# Fitting a nanobody to ribosomal protein eL30

A binder at this site on eL30, a large ribosomal subunit protein from Euryarchaeota, faced a mixed chemical problem. Exposed leucine, isoleucine and tyrosine side chains offered nonpolar surface, but lay among carboxylates and backbone groups that are costly to bury without polar partners.

Target sequence: MMDIGKSLRTAVKTGKVQFGSRQTLKSLKEREAELIILARNCPYNYRKEIEEKSEDVLIYPFDGSGKDLGILCGKPFIISSLSIADEGESDIIDLLSNSKR

Starting nanobody: QVQLVETGGGLVQAGGSLRLSCATSGFTFNYYVTGWYRQAPGKERELVASIITRRRINYADSVKGRFTISRDNAKNTISLEMNSLKPDDTAVYYCNIEPPGPDGTTNWGQGTQVTVSS

Folding the sequences together gives this model.
């Protein structure tokens, strides 16, 4: 929702985040990724490859374009997908897991 | 349609062990937080264990050290190994999947009864 942007920017600043589908696939191959965020318009071939290579990794399908995701991350470029290996000081994983309570 | 079928429940003596399995179909595990809940008579359903990400596996305090959740994406199964069972563990156990994010709809199985006798 609205707070995902703050949490995501905190992860970018304090954690380990890779932008783009090629870097996401590399992070998956190296088993570093814990969470992947996919833009709605992530190209089909990348989406398929990410799905096939993400064993224990949670995928969040972001309801927005790669342009929207770039803005959300505070970046001037389009982000079709990103991977988080370390959420740092952010609560992004708790926020996306529907923090029961 | 997503389908979840729990098996492995039954009657066991205190101190014993059981392994619950949840057969799943109709979805890709990567898009879901997966877990086990339980509901004893007259109580609300409570979390037993959940797998959020590779490094984020949660357990209820009452089962830590005794229960182990796992999943096998290739076999489409979610498992709960239950050791050192106590009468207080008696409940219907449900496996569960939930898409991440605030609008996720929780999916439940039919449940399997676990009864632990003194």
């Amino acid at each position: 929702m609205m707070d995902i942007g703050k949490s995501l920017r905190t992860a970018v600043k304090t954690g380990k985040v890779q932008f783009g589908s090629r870097q996401t696939l590399k992070s998956l191959k190296e088993r570093e990724a814990e969470l992947i965020i996919l833009a709605r318009n992530c190209p089909y071939n990348y989406r398929k490859e990410i799905e096939e290579k993400s064993e224990d990794v949670l995928i969040y399908p972001f309801d927005g374009s790669g342009k929207d995701l770039g803005i959300l991350c505070g970046k001037p470029f389009i982000i079709s997908s990103l991977s988080i290996a370390d959420e740092g000081e952010s609560d992004i994983i708790d926020l996306l897991s529907n923090s029961k309570r | 349609q997503v389908q979840l079928v729990e098996t492995g429940g039954g009657l066991v003596q205190a101190g014993g062990s059981l392994r619950l399995s949840c057969a799943t179909s109709g979805f890709t595990f990567n898009y879901y937080v997966t877990g086990w809940y339980r509901q004893a008579p007259g109580k609300e359903r409570e979390l037993v264990a959940s797998i959020i990400t590779r490094r984020r596996i949660n357990y209820a305090d009452s089962v830590k050290g005794r229960f182990t959740i796992s999943r096998d994406n290739a076999k489409n199964t979610i498992s709960l190994e239950m050791n050192s069972l106590k009468p207080d563990d008696t409940a219907v156990y449900y496996c569960n999947i939930e898409p991440p994010g605030p609008d996720g709809t929780t999916n439940w199985g039919q449940g399997t009864q676990v009864t632990v006798s003194s």

Residues are numbered sequentially along each chain, without an antibody numbering scheme. All structures and binding outcomes here were computed predictions, not measurements. Each mutant was compared with the baseline, the best design up to that point, initially the starting nanobody.

## 1. Positions 98 and 103

Aspartate in place of Glu98 and tyrosine in place of Asp103, both in CDR3, were together predicted to be beneficial. The shorter acid gave up a hydrogen bond to target Asn98, while position 103, previously unengaged, bonded through its backbone to target Lys100. Binder Gly101 also gained a bond to target Ser99, suggesting a better-seated loop. This mutant became the baseline.

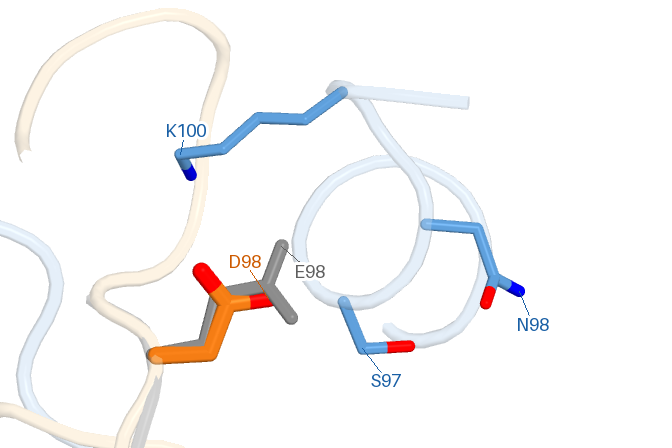
Aspartate in place of Glu98 near target Ser97, Asn98 and Lys100, with the old side chain gray, the new orange and the target blue. The close-ups each come from a single predicted structure, whose polar contacts are dashed; the text goes by what most predictions agree on, which may be fewer bonds.

## 2. Positions 32 and 52

Methionine in place of Tyr32 (CDR1), with glutamate in place of Ile52 (CDR2), ranked far lower. Either residue at 32 only grazed target Leu58. Ile52 had rested against target Ser97, whereas glutamate brought negative charge near target Asp94. Repulsion was a plausible cause, though the methionine may have contributed.

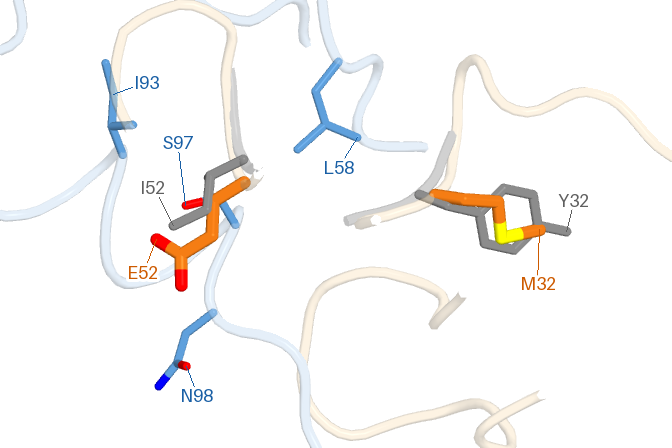
Glutamate at 52 and methionine at 32, with target Leu58, Ile93, Ser97 and Asn98.

## 3. Position 101

Methionine in place of Gly101 in CDR3 was predicted to be deleterious. Glycine's backbone had hydrogen-bonded to target Leu96, Ser99 and Lys100. Methionine traded these for contact with target Met2 and a backbone bond to target Tyr60. Adding a side chain probably displaced a loop that relied on glycine's compactness.

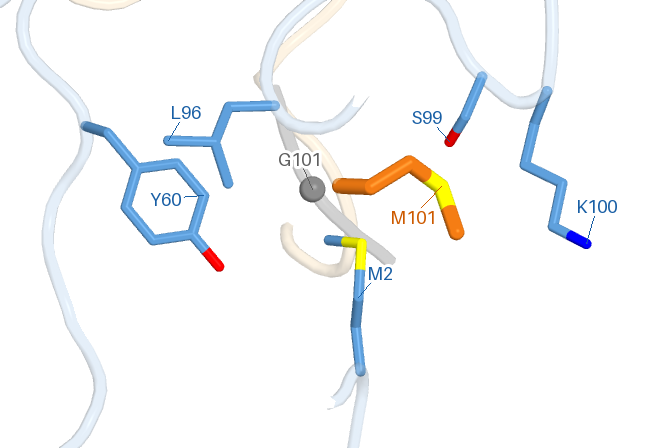
Methionine in place of Gly101, with target Met2, Tyr60, Leu96, Ser99 and Lys100.

## 4. Positions 28 and 54

A mutant with asparagine in place of Thr28 (CDR1) and proline in place of Arg54 (CDR2) ranked higher. Asn28 merely brushed target Glu51. Arg54 had formed hydrogen bonds and a salt bridge to target Glu34, but lay near the like-charged target Arg31. Proline instead nestled against target Glu34, Asp56 and Val57. Relieved repulsion or a stiffer loop may have helped, although neither change was tested alone. Both entered the baseline.

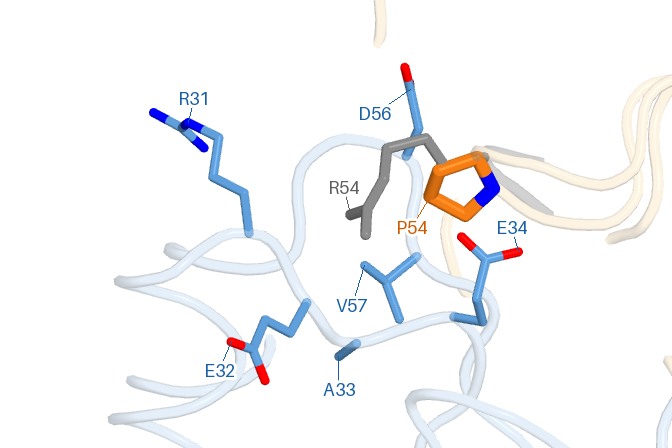
Proline in place of Arg54, with target Arg31, Glu34, Asp56 and Val57.

## 5. Position 100

Valine in place of Pro100 in CDR3 was predicted to be neutral. It kept proline's contacts with target Leu58 and Tyr60 but lost target Leu96, while binder Pro102 reached target Pro61 and Asp63. Another small nonpolar residue apparently suited this patch about equally. The baseline retained proline.

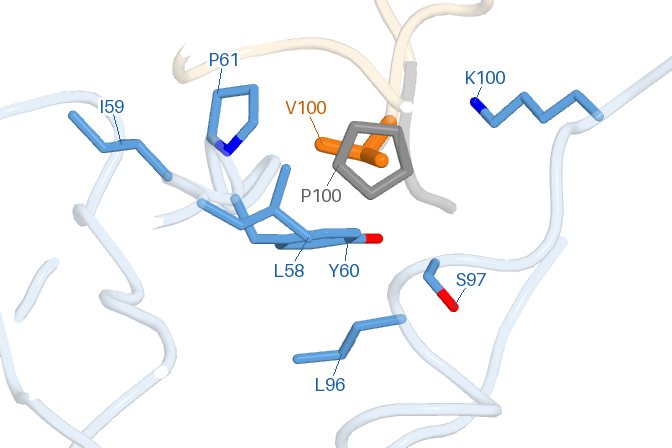
Valine in place of Pro100, with target Leu58, Tyr60 and Leu96.

## 6. Positions 32 and 55

Phenylalanine in place of both Tyr32 (CDR1) and Arg55 (CDR2) was predicted to be severely damaging. Position 32 remained marginal to the interface. Arg55 had formed a salt bridge with target Glu34 and hydrogen bonds to the backbone of target Glu32 and Ala85. The ring still touched Glu34 but could supply neither charge nor donors, a likely source of the loss.

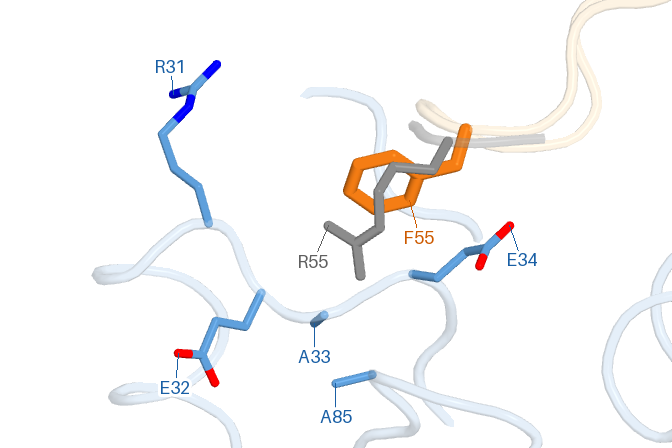
Phenylalanine in place of Arg55, with target Glu32, Glu34 and Ala85.

## 7. Position 103

Aspartate in place of Tyr103, restoring the original CDR3 residue, ranked lower. The backbone bond to target Lys100 disappeared, and binder Pro100 lost contact with target Leu58 and Leu96. This isolated a benefit of tyrosine over aspartate, perhaps through loop shape, since the ring had no persistent target contact.

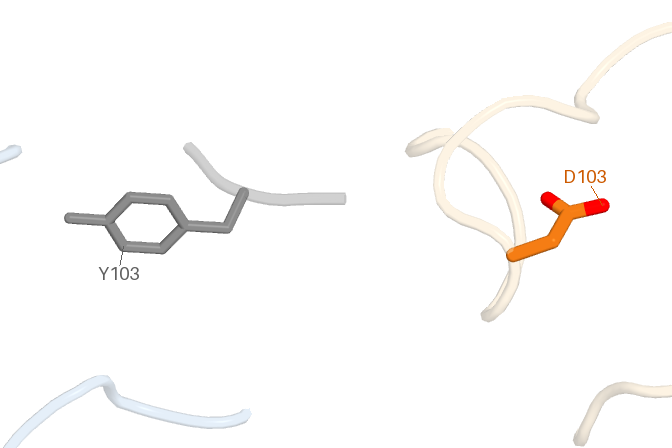
Aspartate in place of Tyr103, with the old binder laid onto the new pose and no target residue near enough to draw.

## 8. Positions 32 and 55

Histidine in place of Tyr32, combined with tyrosine in place of Arg55, was predicted to be very harmful. His32 hardly reached target Leu58. Tyr55 bonded to the backbone of target Arg31, but arginine's salt bridge and hydrogen bonds were gone. A neutral donor seemed a poor substitute beside target Glu34, although a structural role for binder Tyr32 could not be excluded.

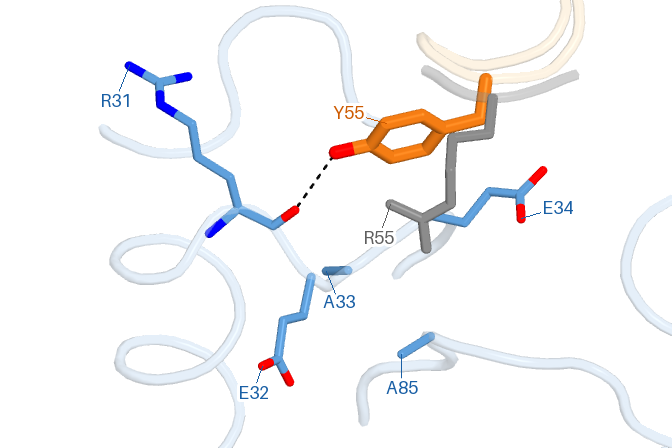
Tyrosine in place of Arg55, with target Arg31, Glu32, Glu34 and Ala85.

## 9. Position 29

Leucine in place of Phe29 in CDR1 was predicted to be advantageous. Neither residue made lasting contact with the target. Elsewhere, target Leu58 exchanged binder Val33 for Thr53 as a neighbor, and binder Arg71 lost a salt bridge to target Asp56. These shifts did not clearly explain the gain. Leu29 joined the baseline.

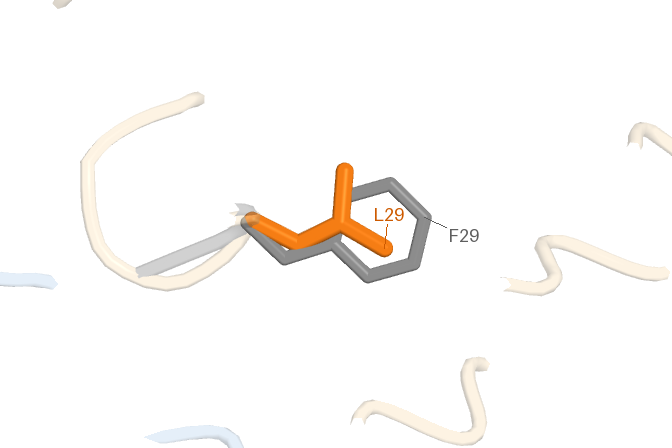
Leucine in place of Phe29, with no target residue near enough to draw.

## 10. Positions 30 and 99

Serine in place of Asn30 (CDR1) and threonine in place of Pro99 (CDR3) were predicted to be harmless but brought no gain. Serine exchanged asparagine's bonds to the backbone of target Glu55 and Val57 for one to target Ser54, keeping the backbone pairing with target Ile59. Threonine lost proline's backbone bond to target Lys100, apparently at little net cost. The baseline stood.

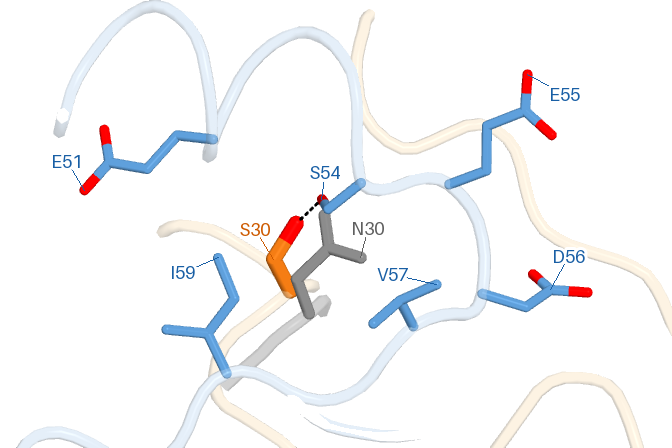
Serine in place of Asn30, with target Ser54, Glu55, Val57 and Ile59.

## 11. Positions 53 and 104

With arginine in place of Thr53 (CDR2) and serine in place of Gly104 (CDR3), the mutant ranked far lower. Threonine had hydrogen-bonded to target Glu34 while touching target Leu58 and Ile93. Arginine gained a salt bridge to Glu34 but left both nonpolar partners, and binder Pro54 and Arg55 also lost contacts, suggesting crowding. Position 104 lost only a faint contact with target Lys100.

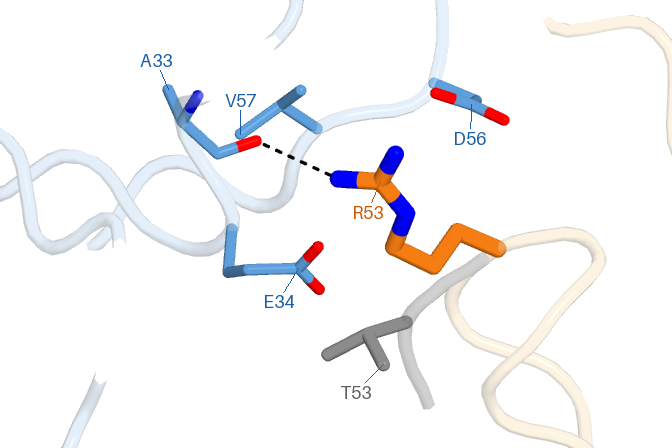
Arginine in place of Thr53 near target Glu34, Asp56 and Val57, with the old binder laid onto the new pose.

## 12. Positions 56 and 100

Leucine in place of Arg56 (CDR2), with asparagine in place of Pro100 (CDR3), was predicted to be strongly deleterious. The complex could not be modelled reliably, so the new contacts were unknown. Leucine could not reproduce arginine's salt bridges to target Glu87 and Asp94, and asparagine was a polar replacement at a nonpolar patch. Either change could have been responsible.

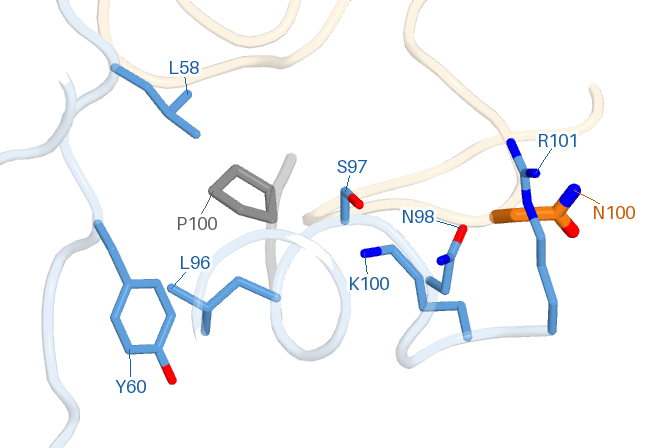
Asparagine in place of Pro100 near target Leu58, Tyr60 and Leu96, with the mutant laid onto the earlier design's pose.

## 13. Positions 31 and 101

Tryptophan in place of Tyr31 (CDR1) and isoleucine in place of Gly101 (CDR3) were together predicted to be highly damaging. Tryptophan preserved tyrosine's hydrogen bond to target Glu51 and contacts with target Ile59 and Pro61, adding target Leu38 and Arg47. Isoleucine, like methionine earlier, lost glycine's backbone bonds and moved toward target Met2. That made position 101 the likelier cause, without clearing tryptophan.

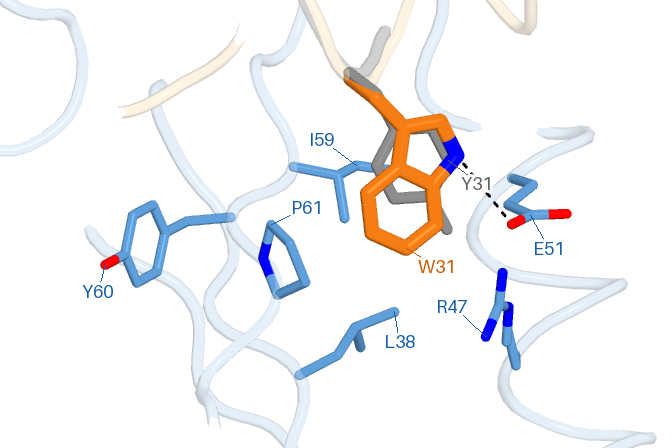
Tryptophan in place of Tyr31, with target Leu38, Arg47, Glu51, Ile59 and Pro61.

## 14. Position 30

On its own, serine in place of Asn30 was predicted to be tolerated, ranking about level with the baseline. It again bonded to target Ser54 instead of the backbone of target Glu55 and Val57, and stayed paired with target Ile59. Either small polar side chain seemed adequate, and asparagine was kept.

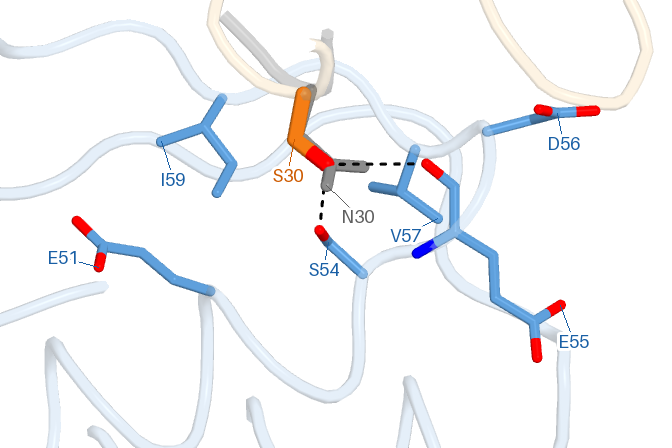
Serine in place of Asn30, with target Ser54, Glu55, Val57 and Ile59.

## 15. Positions 31 and 101

Leucine in place of Tyr31, alongside glutamate in place of Gly101, ranked much lower. No dependable binding arrangement emerged. Leucine lacked a donor for target Glu51, and glutamate added bulk and charge where glycine's backbone had approached target Leu96, so both changes were plausible liabilities.

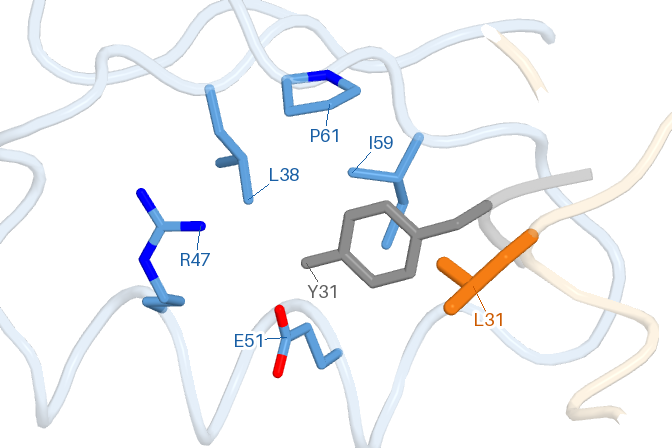
Leucine in place of Tyr31, with target Glu51, Ile59 and Pro61.

## 16. Positions 30 and 53

Lysine in place of Asn30 and asparagine in place of Thr53 were predicted to be very harmful as a pair. Lysine kept the backbone pairing with target Ile59 and found new hydrogen bonds to target Glu51 and Ser54. Asn53 lost threonine's bond to target Glu34 and its contacts with target Leu58 and Ile93. Binder Pro54 and Arg55 lost the same contacts as with arginine at 53, pointing tentatively to that position.

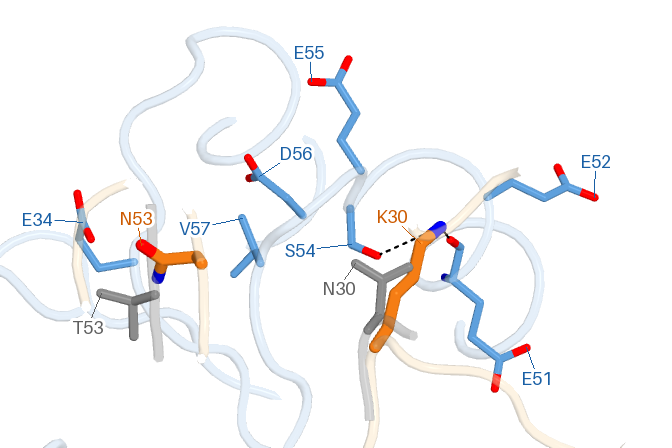
Lysine at 30 and asparagine at 53, with target Glu34, Glu51, Ser54, Glu55 and Asp56.

## What the target favored

The best design was mutant 9, carrying Asn28, Leu29, Pro54, Asp98 and Tyr103. It ranked far higher than the starting nanobody, and its interface was predicted with confidence.

Final sequence: QVQLVETGGGLVQAGGSLRLSCATSGFNLNYYVTGWYRQAPGKERELVASIITPRRINYADSVKGRFTISRDNAKNTISLEMNSLKPDDTAVYYCNIDPPGPYGTTNWGQGTQVTVSS

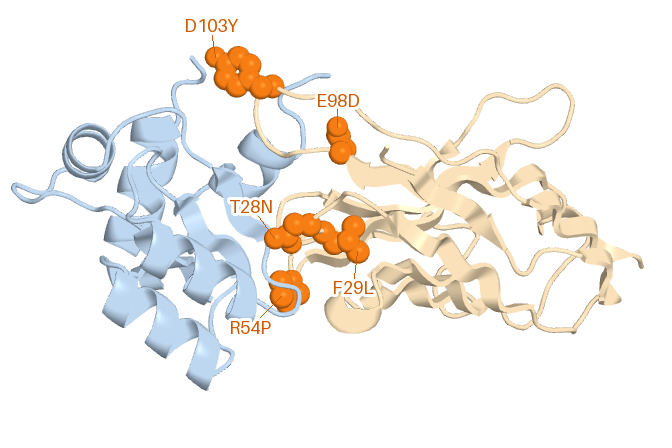
The final complex, with the target pale blue, the binder pale orange and side chains differing from the start as orange spheres.

In CDR1, the predictions favored a small polar residue at 30, backbone-paired with target Ile59, and an aromatic donor, Tyr31, facing target Glu51. Leucine outranked phenylalanine at 29 for unclear reasons.

In CDR2, they favored compact Thr53 between target Glu34 and the nonpolar Leu58 and Ile93, followed by Pro54. Arg55 answered target Glu34, and Arg56 answered target Glu87 and Asp94. In CDR3, they favored proline or valine at 100 against target Leu58 and Tyr60, glycine at 101 for backbone bonding, and tyrosine over aspartate at 103. Binder Asp98 paired with target Lys100.

The predictions argued against adding a side chain at 101. They also disfavored an acid at 52, larger residues at 53, and replacing Tyr32, Arg55 or Arg56, although that evidence came only from paired changes.